# Reviewing a nanobody designed against SecB

The target was preprotein translocase subunit SecB from Microbacterium. Its binding site combined a strand with neighbouring loops.

Target sequence: MSEIRTIPTDDEIAAIHNLIKRSALAAVEFHEVSATRLDENRQREENEDAVDVSLTAEHFIGDGRFGIRLVVKLYPYMGEIGVTVAGEYEVSDAEPIDDTAVRAFGNEVGVMTLVPYLREAVSSLSTRVFGKPLLMPTFERGAVGFDLGAVEK

Starting nanobody, 126 residues: QVQLVESGGGSVQAGGSLRLSCAASGNTKSIAVMGWFRQAPGKEREGVAALRKRGGTTYYADSVKGRFTVSLDNAKNTVYLQMNSLKPEDTALYYCAAANFFIENGPLLPGNYKYWGQGTQVTVSA

The predicted pose of the binder on its target:
């Protein structure tokens, strides 16, 4: 697995600020909402208090807009939960949308904007399907991120 | 709630080997993943290797694949990093880390780890 750089350079910070000025969050949409309860015959295991999480950040660039999407899968002892949520941004001018700038924006702004939506969905789904809320872990900056690539000379 | 203590660091010539150990104590039942990170002077902390406790899946940085091996002794709650074919570029302060959530797409990202050891120095001479 390749090493990932998520801390922006000064130029990348300037690009993030530029994107913030040029764009507005236009939509937050759920693309997947699922929960499955596993059968009652499972025995408790040594690591049953631990939670496996598959968390993916994705980005998209289109004409005059870009998006950040989070895909989470949670594997608690009692079942599985899947949630996918996307934030779509409209850009106010005709200047090109830089791919690295969107990824850096995702690391600084886009991912954290979506986390509350994921936490609410996971709590709601687990309450309905497992009979009690599952609290998604606290995300800190850097917990999931886009690779910004090598620093060029 | 979880304490991590590293040991096994030291000085070695290029081509040599070292084995690092990290003993975990406290609420170890809640640990989903343990990992090794390193930080050289003037550089950012980077992921080296990680081990998912459920299933035992391992993850490695490209720079260490084939040379380093992470393993776990469940009875002792101790994770090891076997470092072979060491290079001067491997010189760094090595940290053990753990988390109660295993994040599949970022097993080597420092921000996914909650508990950290104090670090053990590895120095590789040319």
């Amino acid at each position: 697995m390749s090493e990932i750089r998520t801390i922006p350079t000064d130029d990348e910070i300037a690009a993030i600020h530029n994107l913030i000025k040029r764009s507005a969050l236009a939509a937050v949409e759920f693309h997947e909402v699922s929960a499955t309860r596993l059968d009652e015959n499972r025995q408790r295991e040594e690591n049953e208090d631990a939670v496996d999480v598959s968390l993916t950040a994705e980005h998209f660039i289109g004409d005059g807009r870009f998006g950040i999407r989070l895909v989470v899968k949670l594997y608690p002892y009692m079942g599985e939960i899947g949630v996918t949520v996307a934030g779509e941004y409209e850009v106010s001018d005709a200047e090109p949308i830089d791919d690295t700038a969107v990824r850096a924006f995702g690391n600084e702004v886009g991912v954290m904007t979506l986390v509350p939506y994921l936490r609410e969905a996971v709590s709601s789904l687990s309450t309905r399907v497992f009979g009690k809320p599952l609290l998604m872990p606290t995300f800190e900056r850097g917990a999931v991120g886009f690779d910004l690539g090598a620093v060029e000379k | 709630q979880v304490q991590l203590v590293e040991s096994g660091g030291g000085s070695v010539q290029a081509g040599g080997s070292l084995r690092l150990s990290c003993a975990a104590s406290g609420n170890t039942k809640s640990i989903a993943v343990m990992g090794w990170f390193r930080q050289a002077p003037g550089k950012e902390r980077e992921g080296v290797a990680a081990l998912r406790k459920r299933g035992g899946t391992t993850y490695y940085a490209d720079s260490v694949k084939g040379r380093f091996t992470v393993s776990l002794d469940n009875a002792k709650n101790t994770v090891y990093l076997q470092m072979n074919s060491l290079k001067p570029e491997d010189t760094a302060l090595y940290y053990c880390a753990a988390a109660n959530f295993f994040i599949e797409n970022g097993p080597l990202l420092p921000g996914n780890y909650k508990y950290w050891g104090q670090g053990t120095q590895v120095t590789v001479s040319a």

Numbering is sequential along each chain and follows no antibody scheme. Initially, the binder's CDR3 loop paired backbone to backbone with the target strand at Val51 and Val53, while two CDR2 arginines formed salt bridges with target Asp52. All structures and binding effects here, however plausible, are predictions rather than measurements.

Each variant was made from the template, the best design so far, and its mutations were carried forward only if it replaced that template.

## 1. Phe101Ile and Pro107Glu

In CDR3, Phe101 lay against target Val51, Val53 and Pro137, and Pro107 against target Met1. The variant was predicted to bind about as well as the template. In a different pose, Ile101 met target Val53, Leu55, Pro137 and Phe139, while Glu107 found no lasting partner. One set of hydrophobic contacts may have substituted for another.

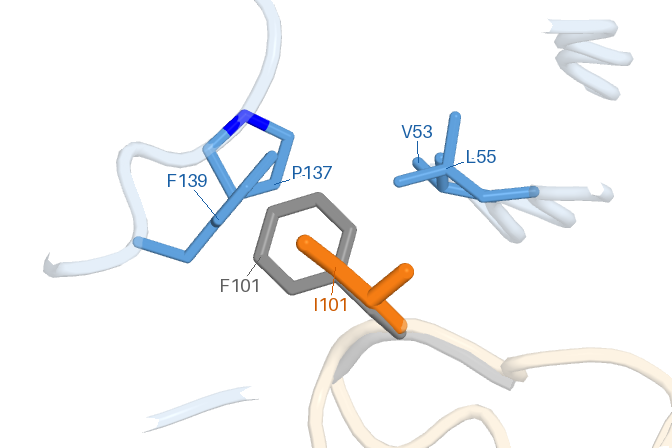
Phe101Ile, with the old binder overlaid on the new pose, shows the old side chain in gray, the new in orange and target Val53, Leu55, Pro137 and Phe139 in blue. These views use one predicted model apiece and draw its polar contacts as dashes; the text goes by what most predictions agree on, which may be fewer bonds.

## 2. Arg52Trp and Gly111Tyr

Arg52 in CDR2 formed a salt bridge with target Asp52, and Gly111 in CDR3 grazed target Arg141 through Ala143. Together, the mutations disfavored predicted binding. No reliable pose emerged, so contacts could not explain the loss.

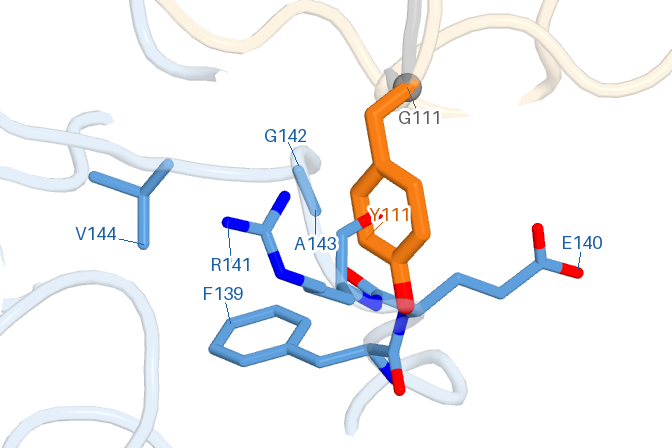
Gly111Tyr, overlaid on the earlier pose, beside target Phe139 through Val144.

## 3. Asn100Thr and Leu108Phe

In CDR3, Asn100 shared a backbone hydrogen bond with target Val51, and Leu108 touched target Met1. This form performed on a par with the template in the predictions. The pose shifted, and neither new residue held a contact. Binder Arg54 traded target Asp52 for Glu80 and Tyr75, possibly offsetting the losses.

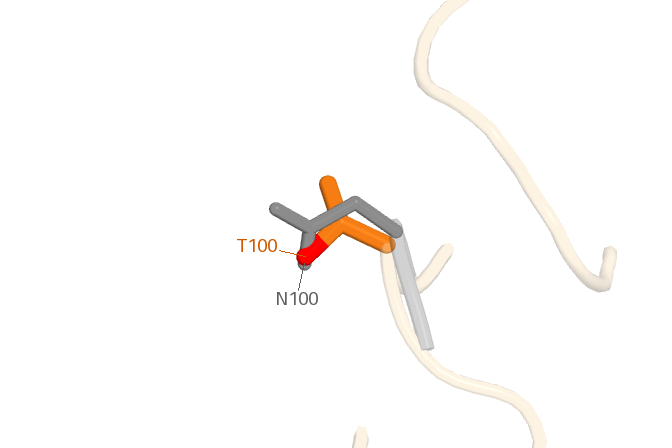
Asn100Thr, with the old binder overlaid on the new pose and no target residue near enough to draw.

## 4. Ile103Phe and Glu104Asp

In CDR3, Ile103 rested on target Val53 and Leu55, while Glu104 hydrogen-bonded to target Ser54 and the Val53 backbone. The pair was a predicted improvement and became the template.

Phe103 contacted target Val53, Pro137 and Phe139, and Asp104 kept the earlier bonds while adding one to the target Leu55 backbone. The ring may have filled the hydrophobic patch better, and the shorter acid may have suited the strand, but neither was tested alone.

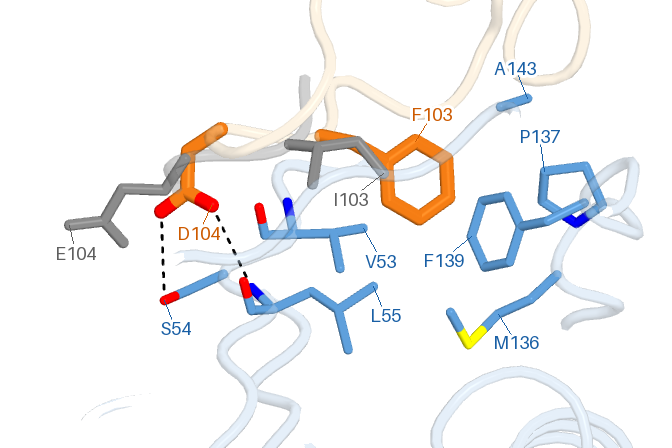
Ile103Phe and Glu104Asp with target Val53, Ser54, Leu55, Pro137 and Phe139.

## 5. Ala32Leu

Ala32 in CDR1 sat against target Ala50. The variant was predicted to be a far weaker binder than the template. Leu32 also reached target Asp52, which lost its packing with binder Phe102. The larger side chain probably crowded the CDR3 contact.

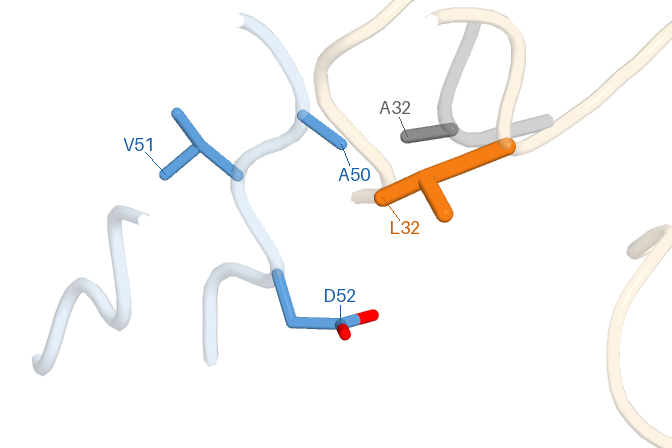
Ala32Leu beside target Ala50, Val51 and Asp52.

## 6. Ala32Met and Asn105Ile

Binder Ala32 touched target Ala50, while Asn105 in CDR3 only skimmed target Leu55 and Val144 through Phe146. These mutations strongly disfavored computed binding. Ile105 gained packing with target Val144 and Phe146, but Met32 spread across target Ala50 through Asp52, and binder Phe102 again lost its Asp52 contact. The repetition suggested crowding at position 32, although Ile105 could have contributed.

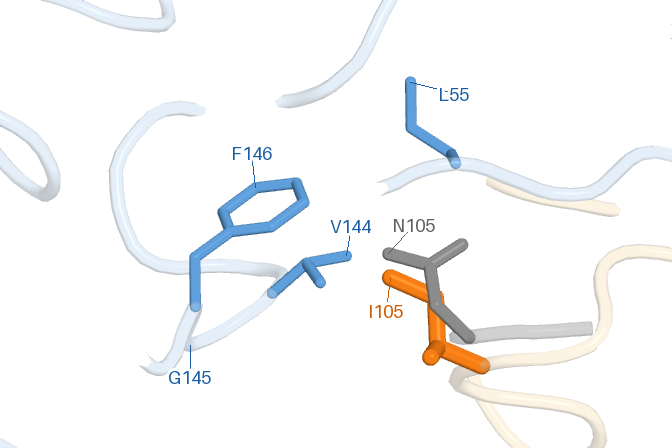
Asn105Ile with target Leu55, Val144, Gly145 and Phe146.

## 7. Ser30Met

Ser30 in CDR1 made only glancing contact with target Asp49 and Ala50. The methionine form was predicted to perform about as well as the template. Met30 stayed just as peripheral, probably burying little of its added hydrophobic surface. Binder Asp104 lost its bond to target Leu55 without evident cost.

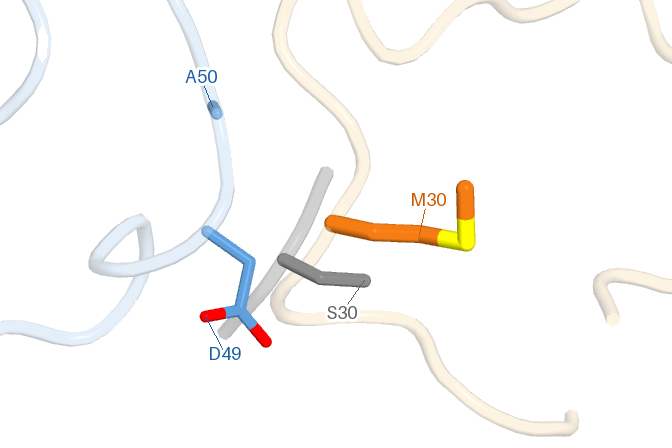
Ser30Met near target Asp49 and Ala50.

## 8. Arg52Gln

Binder Arg52 paired its charge with target Asp52. The mutation was a computed improvement and entered the template. Gln52 hydrogen-bonded to the same aspartate, while binder Phe101 lost contact with target Val53. With binder Arg54 already supplying a positive charge, a shorter, neutral donor may have fitted better than a second arginine.

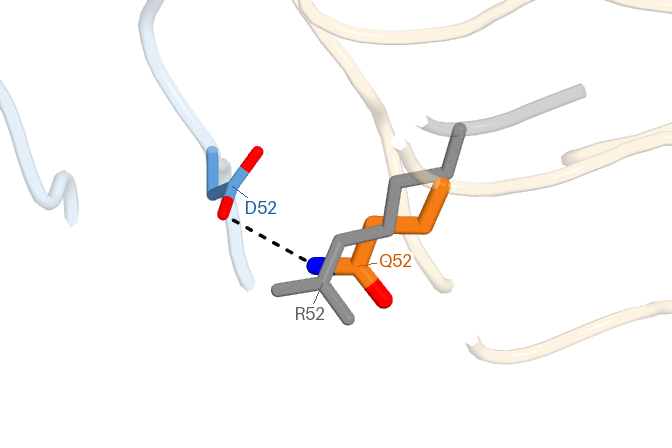
Arg52Gln in the binder beside target Asp52.

## 9. Phe102Lys

Phe102 in CDR3 made backbone hydrogen bonds with target Val51 and Val53 and leaned on target Asp52. The variant was modelled as a far weaker binder. Lys102 kept the backbone bonds but lost the packing and formed no salt bridge with the aspartate. The ring therefore seemed to supply a fit that a flexible, charged chain could not.

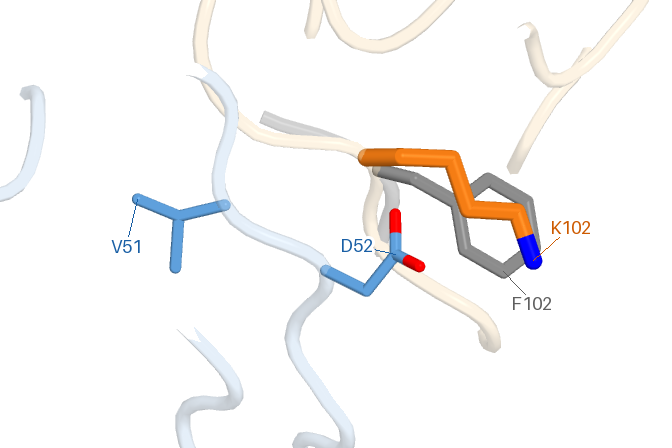
Phe102Lys with target Val51 and Asp52.

## 10. Asp104Leu

Binder Asp104 hydrogen-bonded to target Ser54 and the backbones of Val53 and Leu55. Applied to the template, leucine disfavored predicted binding. Only the Val53 backbone bond survived. A hydrocarbon side chain cannot form hydrogen bonds, which probably made it a poor partner for this polar spot.

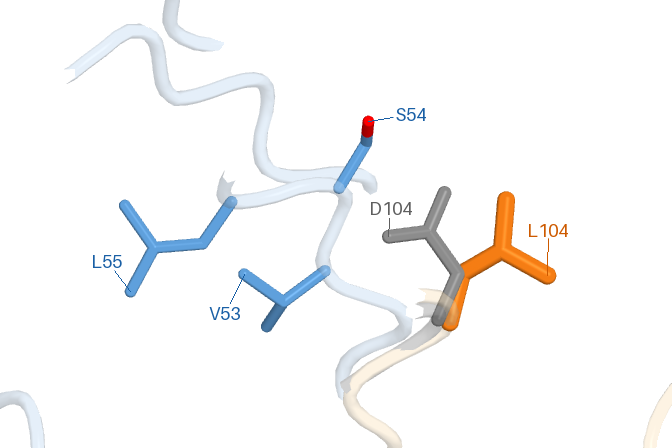
Asp104Leu along target Val53, Ser54 and Leu55.

## 11. Gly111Tyr

Binder Gly111 lay just within reach of target Ala143. The tyrosine form performed worse than the template in the predictions. Tyr111 merely brushed target Glu140, while binder Asn105 and Leu109 lost their packing with target Leu55 and Val144, respectively. Glycine's small size or backbone freedom may have helped the loop settle.

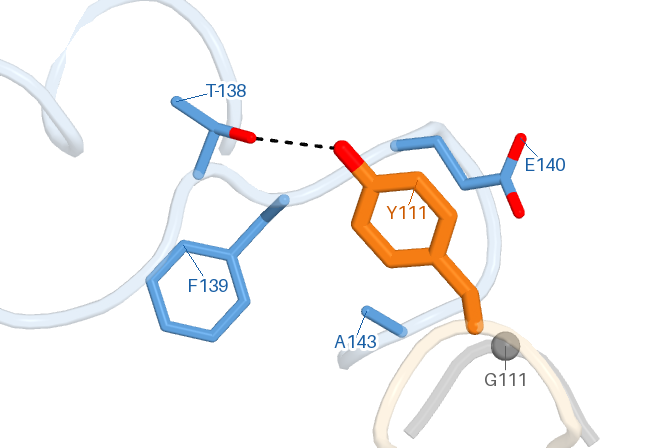
Gly111Tyr near target Thr138, Phe139, Glu140 and Ala143.

## 12. Phe102Trp and Asp104Gln

Between them, binder Phe102 and Asp104 engaged the target strand from Val51 to Leu55. The pair was a large predicted regression from the template. The complex could not be modelled with confidence. Two enlarged side chains might have disrupted strand pairing, but there were no dependable contacts to confirm this.

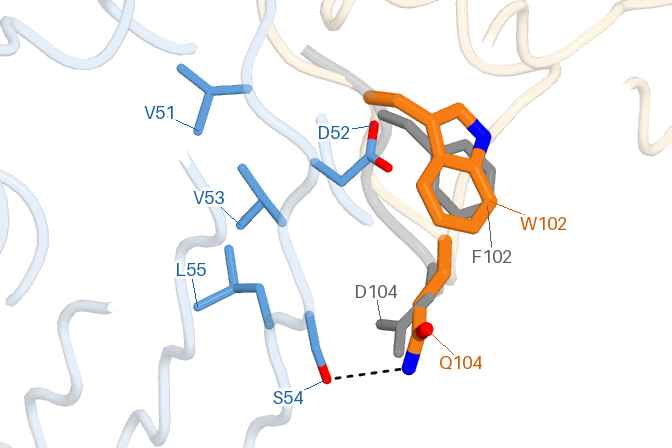
Phe102Trp and Asp104Gln with target Val51 through Leu55.

## 13. Ser30Asp and Gln52Ser

In this template, binder Ser30 rested against target Asp49, and binder Gln52 hydrogen-bonded to target Asp52. The variant was expected to be a weaker binder. Asp30 put a negative charge near target Asp49, Ser52 held no contact, and binder Asp104 lost its bonds to target Ser54 and Leu55. Repulsion, serine's short reach or both could have been responsible.

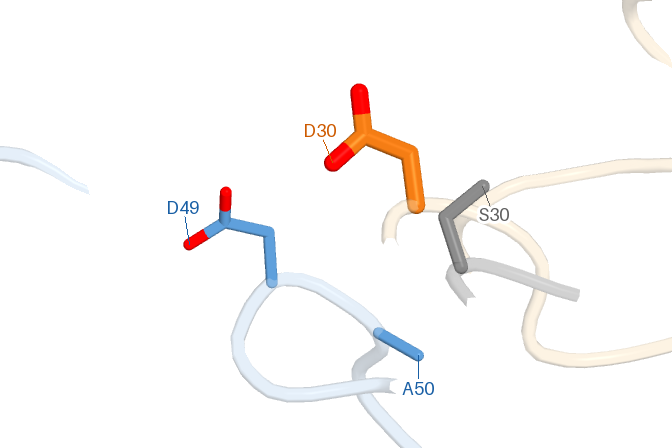
Ser30Asp beside target Asp49 and Ala50.

## 14. Asn112Tyr

Asn112 in CDR3 hydrogen-bonded to the backbone of target Ala143. The mutation favored predicted binding and joined the template. Tyr112 exchanged that bond for packing against target Phe139 and Val144, while binder Phe101 gained target Val53 and binder Phe103 gained target Leu55. The ring probably extended the hydrophobic centre of the interface.

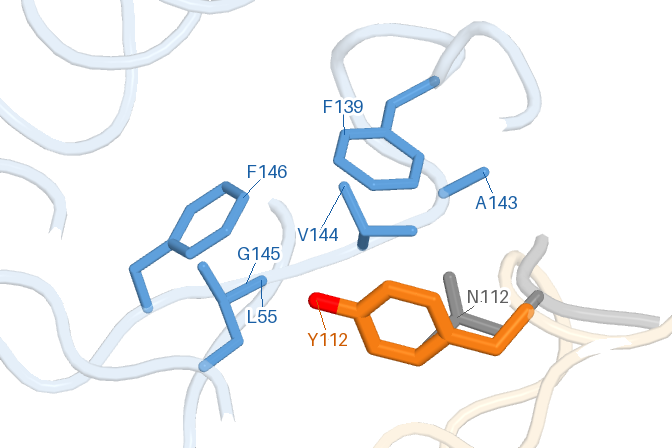
Asn112Tyr among target Leu55, Phe139 and Ala143 through Phe146.

## 15. Leu108Lys and Leu109Gln

In CDR3, Leu108 had no consistent target partner, and Leu109 lay against target Val144 and Gly145. This form was predicted to outperform the template and replaced it. Lys108 remained free of the target, while Gln109 touched target Gly145 and hydrogen-bonded to its backbone. That bond may have helped, as may removing an unused hydrophobic side chain, but the effects were not separated.

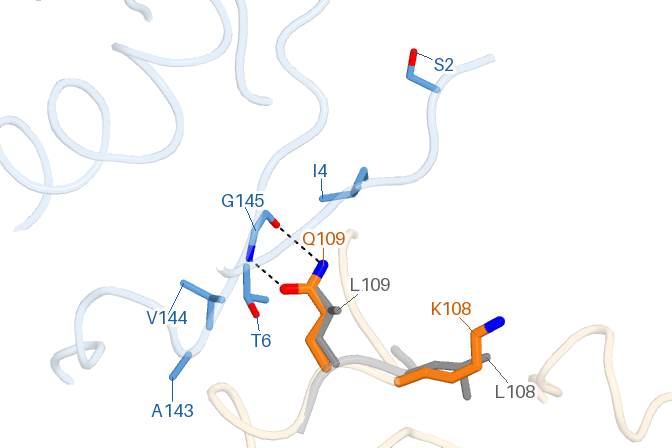
Leu108Lys and Leu109Gln with target Ser2, Ile4, Thr6 and Ala143 through Gly145.

## 16. Ile31Thr and Phe102Asn

Ile31 in CDR1 grazed target Asn47 and Ala50, while binder Phe102 paired with the strand and covered target Asp52. The result was a steep regression in computed binding.

Thr31 stayed marginal. Asn102 kept the backbone pairing and hydrogen-bonded to target Asp52, but binder Gln52 lost its own bond there. Competition for the aspartate or loss of the ring could explain the decline, though a cost from Thr31 was not excluded.

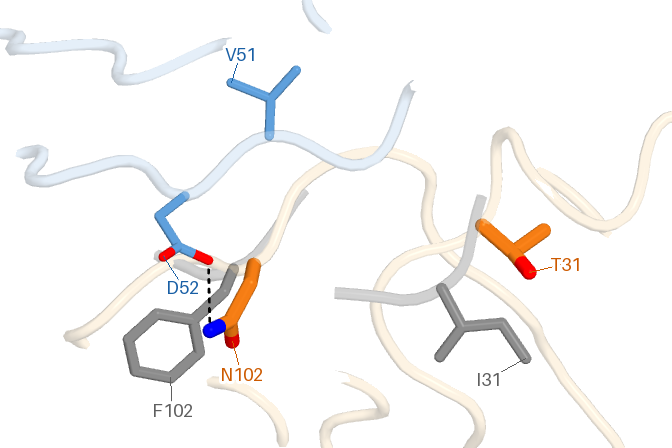
Ile31Thr and Phe102Asn with target Val51 and Asp52.

## 17. Arg54Lys

Arg54 in CDR2 formed a salt bridge with target Asp52 and a hydrogen bond to the target Tyr75 backbone. The variant was predicted to bind more weakly than the template. Lys54 kept neither interaction, although binder Lys108 gained a salt bridge with target Glu3. Charge alone seemed insufficient, probably because arginine's longer, forked side chain could reach both partners.

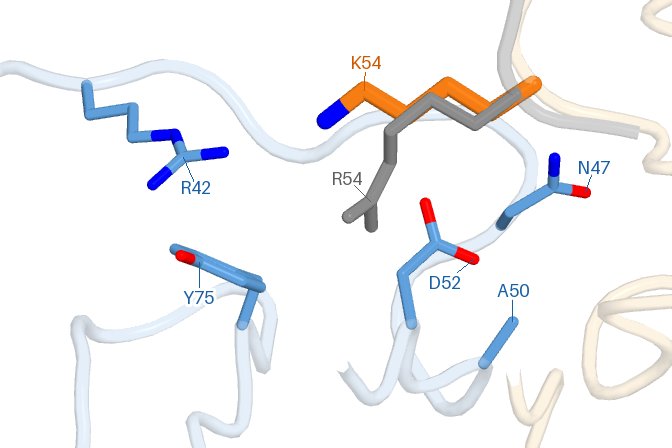
Arg54Lys near target Arg42, Asn47, Ala50, Asp52 and Tyr75.

## 18. Arg54Val and Gly111Arg

Binder Arg54 linked target Asp52 and Tyr75, and binder Gly111 now shared a backbone hydrogen bond with target Ala143. Together, the mutations strongly disfavored predicted binding. No trustworthy pose was available to explain this, but it agreed with the earlier losses from single mutations at both positions.

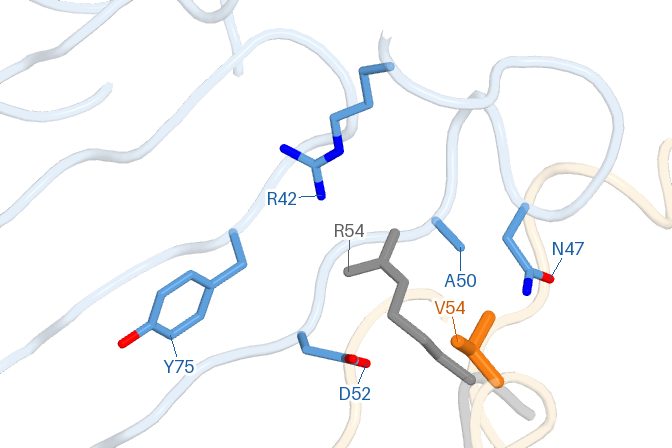
Arg54Val, overlaid on the earlier pose, near target Arg42, Asn47, Ala50, Asp52 and Tyr75.

## The best design and what the target favored

Variant 15 was the best overall, with far better predicted binding than the start and a confidently modelled interface. It carried Arg52Gln, Ile103Phe, Glu104Asp, Leu108Lys, Leu109Gln and Asn112Tyr.

Final sequence: QVQLVESGGGSVQAGGSLRLSCAASGNTKSIAVMGWFRQAPGKEREGVAALQKRGGTTYYADSVKGRFTVSLDNAKNTVYLQMNSLKPEDTALYYCAAANFFFDNGPKQPGYYKYWGQGTQVTVSA

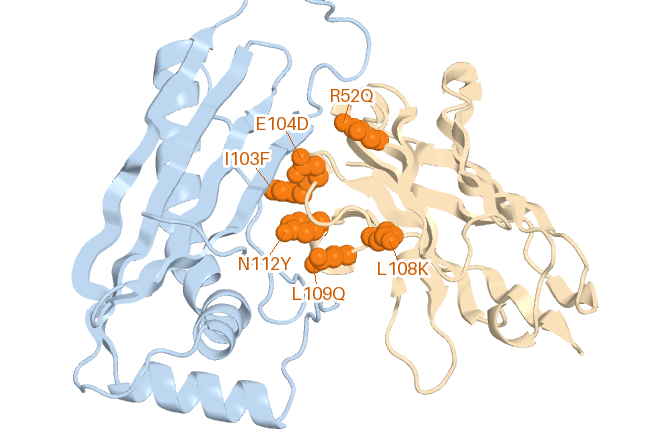
The whole final complex, with the target pale blue, the binder pale orange and side chains that differ from the start as orange spheres.

The predictions favored a CDR3 whose backbone, at positions 100, 102 and 104, paired with target Val51 and Val53. Beside this pairing, binder Phe101, Phe103 and Tyr112 covered a hydrophobic surface that included target Val53, Leu55, Pro137, Phe139 and Val144. Phenylalanine was preferred at binder position 102, where every variant that replaced it fared far worse.

Polar positions seemed to reward reach and shape more than charge alone. The favored binder offered Gln52 and Arg54 to target Asp52, Asp104 to target Ser54 and the Leu55 backbone, and Gln109, tested only alongside Lys108, to the target Gly145 backbone.

The predictions also favored keeping binder Ala32 and Gly111 small. They argued against bulk at either position, leucine at 104, lysine at 54 and, less certainly, an acid at 30 facing target Asp49.